Side-chain swaps in a nanobody against a Rieske domain

The target is a cyanobacterial Rieske domain protein, from a family that carries electrons on a 2Fe-2S cluster.

Target sequence: MRRRTFLSWAGFGWMMSRIPAALTAFLAACTGQQRSATGLETVGTIADLDAKGILQTESPAPILVIRNPTDPKTLIAVNSTCTHQGCLVAWNAERKSFVCPCHGAAYAADGSVQKEPATKALTTYPVQVDGQNVQVKLG

Starting nanobody: QVQLVESGGGLVQAGGSLRLSCAASGITFSEFYMAWYRQDPGKQRALVARIGRRGSIKYDDSVKGRFTISRDNAKNTVHLQMNSLKPEDTAVYYCNALNLVNALDYWGQGTQVTVSS

Here is the predicted structure of the unmutated complex.
Amino acid sequence: MRRRTFLSWAGFGWMMSRIPAALTAFLAACTGQQRSATGLETVGTIADLDAKGILQTESPAPILVIRNPTDPKTLIAVNSTCTHQGCLVAWNAERKSFVCPCHGAAYAADGSVQKEPATKALTTYPVQVDGQNVQVKLG
Amino acid sequence: QVQLVESGGGLVQAGGSLRLSCAASGITFSEFYMAWYRQDPGKQRALVARIGRRGSIKYDDSVKGRFTISRDNAKNTVHLQMNSLKPEDTAVYYCNALNLVNALDYWGQGTQVTVSS
């Protein structure tokens, strides 16, 4: 633990010594490093998922998260980009399928093709729950 | 009652510009993905540009650098600024609103864009 880090502390002192949130943010940044290194993105909470039926993100990719309708303990995350021509798919809970409004493509909950003109499955992502937070691994 | 009303289409010389506007009513606009599609005679509608609820944007490759999509949630409007227009941009342009929750999608009536050489 060397004199080079002393200059880092001088810059850190500008962040104002008097900001407990700054120290907390620094520890949160270390925790965020873990998220950045693993590519995990928080997409919402379990409560929001159950209230709305989906979680959704736009960045860095358009992602939908659902509960697996045949095994509700399992969550499924898909890229919502239709594999036919790049429209967005939406989740239809009654049909238990992702449906593309552009040309009528449809996909099962696991992202597999159910209906033409799609011929390729949706991209899926690993998903986990950390506390109440739903996280998707993008990278 | 949901309505999407397009405006700003017309006839323009190649190299010119047009600005399309779409006014939405009857939806919670901020919850919808907004998009412009175009349709050539005898073909299916194709995505031109999409803007998400939080401002993410996707363009078709043929319009990148020439077209700009934007939205104004306070006015419930989405716009398509079309610059450097080419004859191949001639099409009917449709406004689209999509909510991913229950696959709710709405379409405007379309506005003609004609680019003459």

The site takes in the target's I54 to E58 stretch, L64, the run from G86 to N92, and the loop holding P101, C102 and H103. At the start, the nanobody's CDR2 meets target E58, CDR3 lies against target L64, A90 and W91, and the framework covers the loop. Residues are numbered sequentially along each chain, with no antibody scheme.

All structures and binding effects here are computed, not measured. Each trial is compared with the incumbent, the best design so far, initially the starting nanobody.

Trial 1 makes D105E in CDR3. Given this swap, the model would expect diminished binding. Both acids rest against target P101, but binder L100 loses its backbone hydrogen bond with target W91. The longer side chain may nudge the loop out of position.

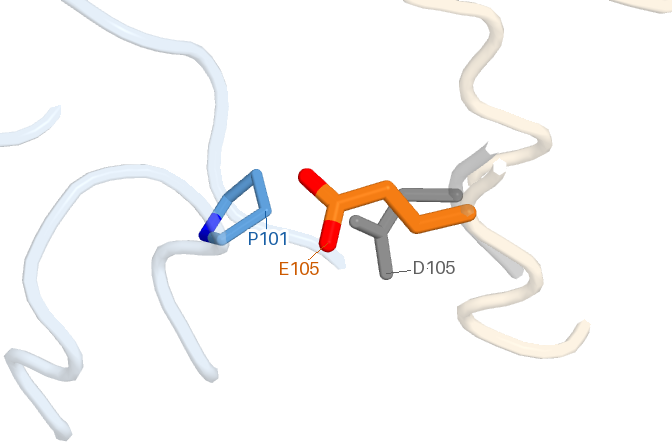
D105E beside target P101, with the old side chain gray, the new one orange and target residues blue. These views use one predicted model apiece and draw its polar contacts as dashes; a bond that most other predictions lack is treated as absent in the text.

Trial 2 makes R53W in CDR2. Adding it should make binding weaker. Tryptophan keeps arginine's packing against target Q56 and its backbone bond to target E58, but drops the hydrogen bond to Q56. Binder V101 gains contact with Q56, while links to target W91, P101 and H103 disappear, suggesting that the rigid ring shifts the whole fit.

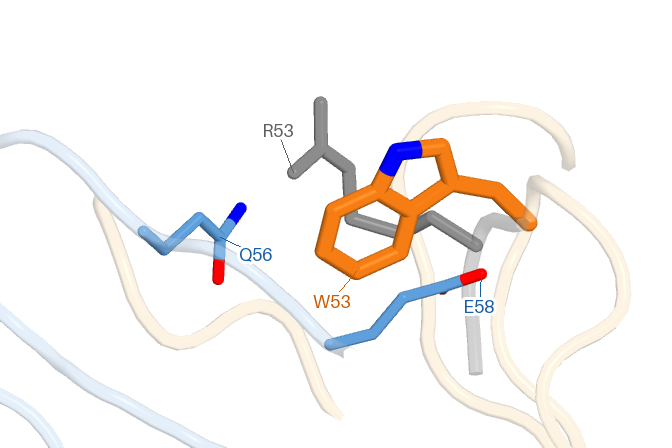
R53W with target Q56 and E58.

Trial 3 combines S56G+L100F. This variant is thought to leave the nanobody far less able to bind, and the model cannot place it reliably. In the incumbent, binder S56 hydrogen-bonds to target E58 through both backbone and side chain, and binder L100 sits against target L64 and A90. Glycine removes the hydroxyl and phenylalanine adds bulk, so either could be responsible.

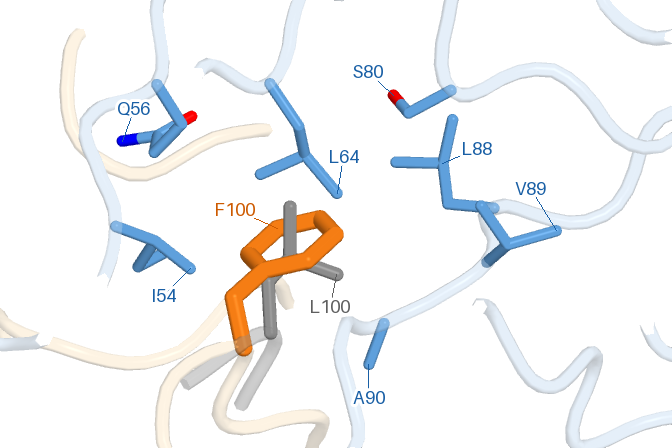
L100F among target I54, Q56, L64, S80, L88, V89 and A90.

Trial 4 makes R54N in CDR2. For the complex, this is predicted to be a roughly affinity-neutral change. Asparagine, like arginine, lies against target E58 and bonds to it through the backbone, so the positive charge appears dispensable.

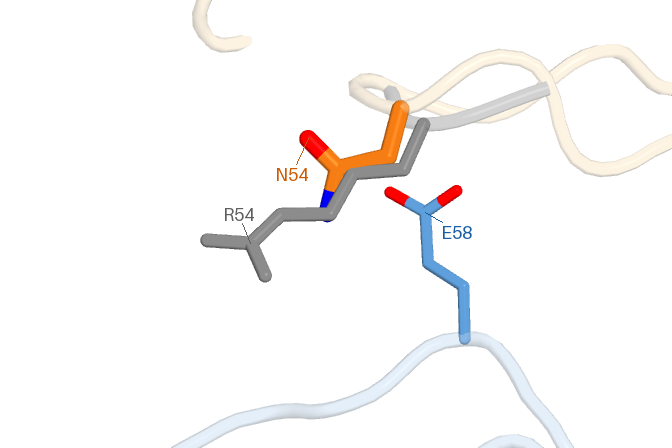
R54N beside target E58.

Trial 5 combines S56G+A103V. Given this pair, the model would expect greatly diminished binding, and it finds no dependable docking. Binder A103, in CDR3, only grazes target A90, W91 and V99, and a branched valine might crowd that spot. S56G recurs from trial 3, casting suspicion on the lost hydroxyl, but it is never tested alone.

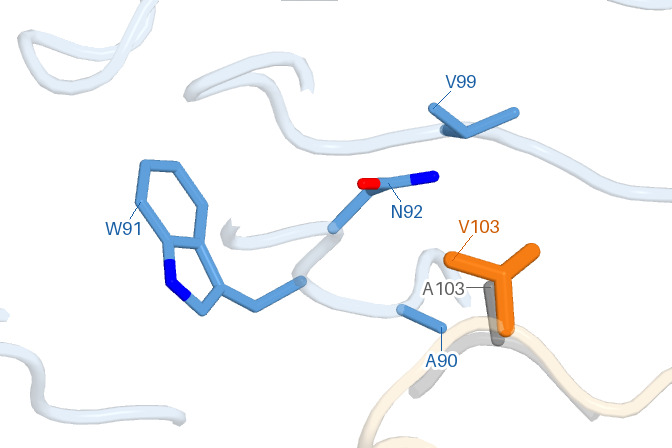
A103V near target A90, W91, N92 and V99.

Trial 6 combines Y33F+L100W+N102R. Adding these should make binding much weaker, and the modelled arrangement becomes uncertain. Before the swaps, binder Y33 in CDR1 leans on target E58 and L88, and binder N102 brushes target W91. Tryptophan may be too large for leucine's place beside target L64 and A90, though the other swaps could contribute.

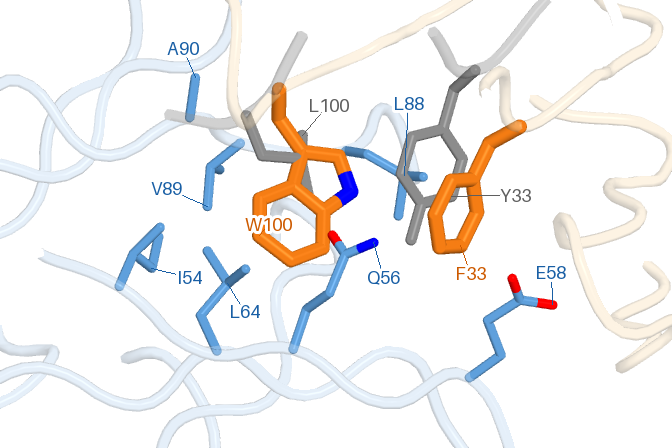
L100W and Y33F with target I54, Q56, E58, L64, L88, V89 and A90.

Trial 7 makes K58Y in the binder's CDR2. The variant is thought to be about as able to bind as the incumbent. Lysine only skims target G86 and tyrosine finds no lasting partner, so little seems to be at stake.

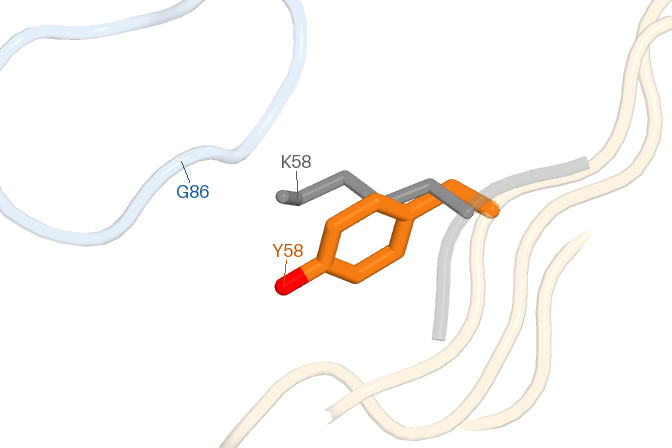
K58Y near target G86.

Trial 8 makes L100Q in CDR3. For the complex, this is predicted to be an affinity-enhancing change. Glutamine preserves leucine's packing against target L64 and A90 and its backbone bond with target W91. Its amide adds hydrogen bonds to target Q56, S80 and the backbone of V89, suggesting that this seemingly greasy niche has polar partners that leucine cannot satisfy. Binder A103 also reaches target N92, while binder L98 leaves target P101. This design becomes the incumbent.

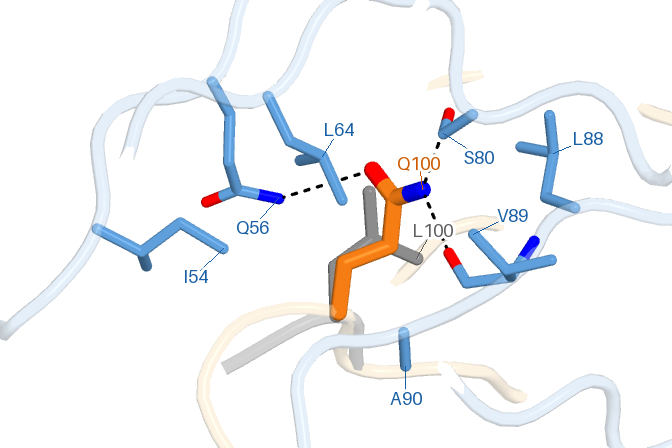
L100Q among target I54, Q56, L64, S80, L88, V89 and A90.

Trial 9 combines R53K+K58Y+L98S. Given these swaps, the model would expect sharply diminished binding. Lysine at binder position 53 keeps the hydrogen bonds to target Q56 and E58 but no longer packs against Q56. Binder Y58 again has no stable contact, and serine gives up binder L98's hold on target L88. New CDR3 contacts with target Q56, L88 and W91 do not compensate. Since K58Y alone looked neutral earlier, the lost packing at 53 or 98 is the likelier cause.

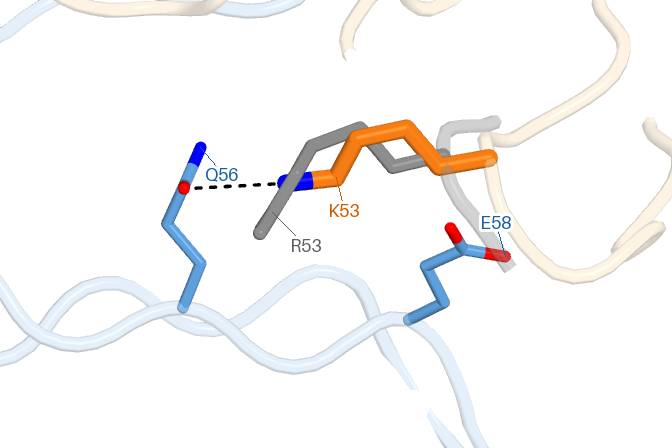
R53K with target Q56 and E58.

Trial 10 combines R50Y+N99Y+D105I. Adding these should make binding tighter. In CDR2, tyrosine takes over arginine's contact with target L88. In CDR3, tyrosine at 99 just brushes target A90, as asparagine does, and isoleucine replaces aspartate against target P101. Elsewhere, binder E31 gains a salt bridge with target K52, and framework L47 meets target C87. Uncharged side chains plausibly suit the nonpolar leucine and proline better, but no single swap can be credited. All three join the incumbent.

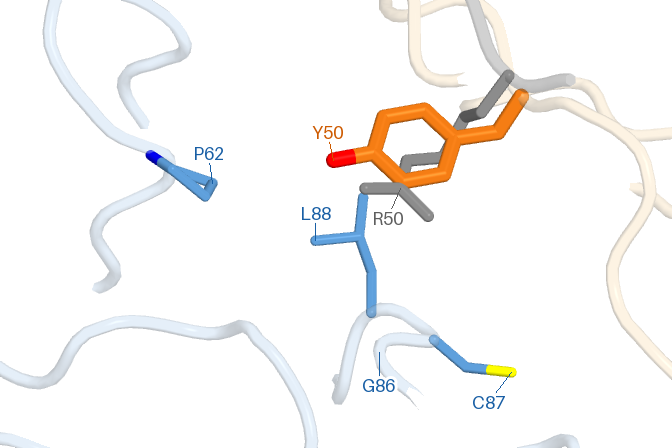
R50Y with target P62, G86, C87 and L88.

Trial 11 makes R54L in CDR2. This variant is thought to leave the nanobody about equally able to bind. Leucine keeps the packing and backbone bond with target E58, as asparagine did, so the main chain seems to matter most here. Binder E31 loses its salt bridge with target K52 at no evident cost.

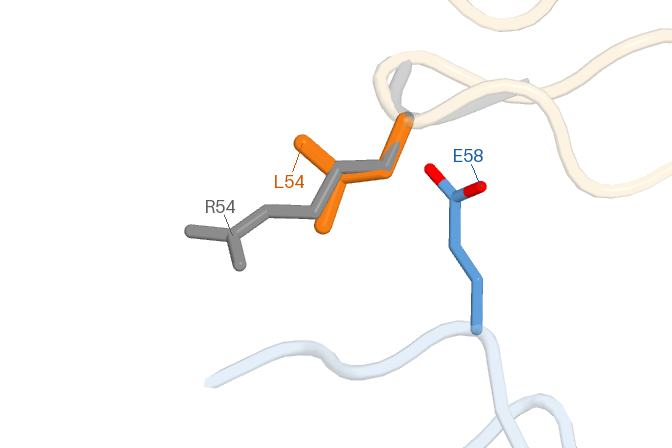
R54L beside target E58.

Trial 12 makes F32Y in CDR1. For the complex, the predicted effect on affinity is about neutral. Neither ring stays in touch with the target, which probably leaves the added hydroxyl nothing to do.

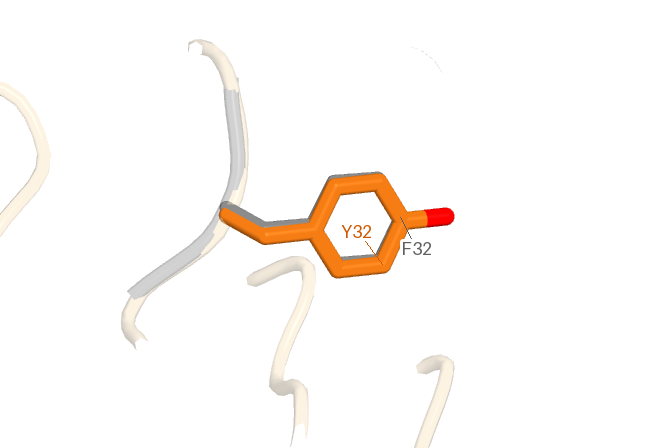
F32Y, with no target residue close enough to be drawn.

Trial 13 makes G52K in the binder's CDR2. Given this swap, the model would expect severely diminished binding, with no trustworthy placement. Glycine sits at the edge of contact with target E58. Lysine might seem a natural partner for that acid, but it probably lacks room or distorts the loop that holds E58.

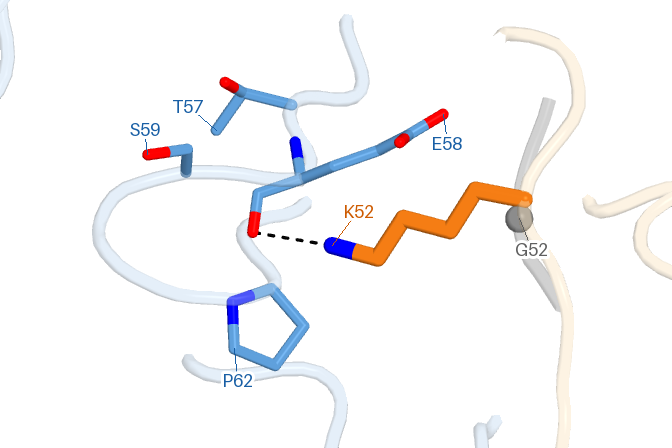
G52K near target T57, E58, S59 and P62.

Trial 14 combines Y33I+I105N. Adding the pair should make binding tighter. Isoleucine at binder position 33 keeps tyrosine's contact with target L88 and drops the one with target E58. Asparagine at binder position 105 touches target P101 only lightly, where isoleucine sat against it. These contacts do not explain the gain, and neither swap is isolated. Both pass into the incumbent.

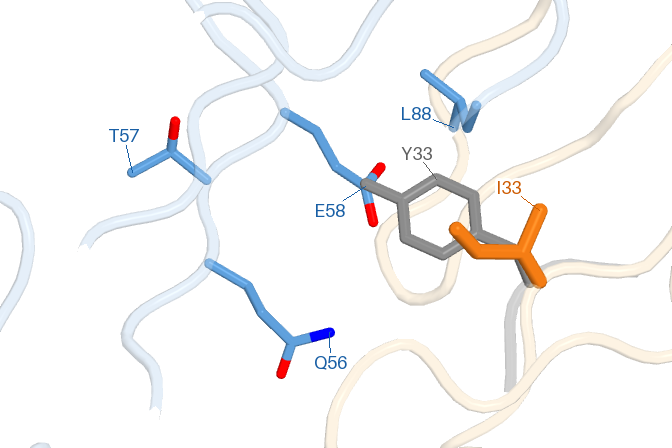
Y33I with target Q56, T57, E58 and L88.

Trial 15 combines Y50W+S56N in CDR2. The variant is thought to be less able to bind. Tryptophan keeps tyrosine's contact with target L88 and adds target P62. Asparagine still touches target E58 but loses both of serine's hydrogen bonds to it. Binder G55 also loses its backbone bond to E58, binder R54 stops packing there, and binder L47 leaves target C87. The loosened grip on E58 is a plausible cause, though either swap could produce it.

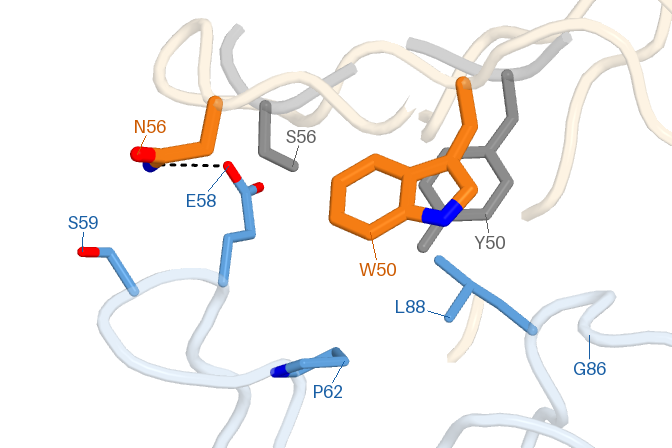
Y50W and S56N with target E58, S59, P62, G86 and L88.

The best design is the incumbent from trial 14, carrying Y33I+R50Y+N99Y+L100Q+D105N relative to the start. It is predicted to bind far better than the starting nanobody, and its interface is modelled with confidence.

Final nanobody: QVQLVESGGGLVQAGGSLRLSCAASGITFSEFIMAWYRQDPGKQRALVAYIGRRGSIKYDDSVKGRFTISRDNAKNTVHLQMNSLKPEDTAVYYCNALYQVNALNYWGQGTQVTVSS

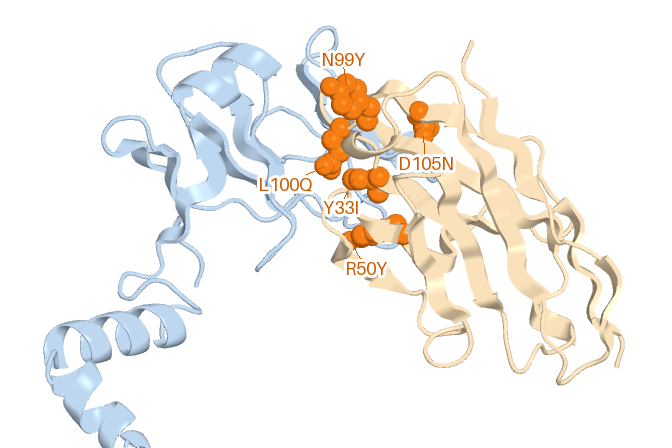
The final complex, with the target pale blue, the binder pale orange and side chains that differ from the start as orange spheres.

For this target, the predictions favor glutamine at binder position 100, slim enough to lie against target L64 and A90 and polar enough to bond with target Q56 and V89. They favor a CDR2 that holds target E58 through its backbone, with glycine at 52, arginine at 53 and serine at 56. Target L88 is best covered by uncharged, largely nonpolar binder residues, here I33, Y50 and L98, although those choices are tested only in combinations. Framework Y37, Q44, R45 and L47, never varied, cover target C87, C102 and H103.

Binder positions 32, 54 and 58 tolerate the swaps tried, and the better designs carry no acid at 105. The predictions argue against lysine at 52, tryptophan at 53 and glutamate at 105. Less certainly, they also disfavor large rings at 100 and giving up the serine at 56 or the leucine at 98.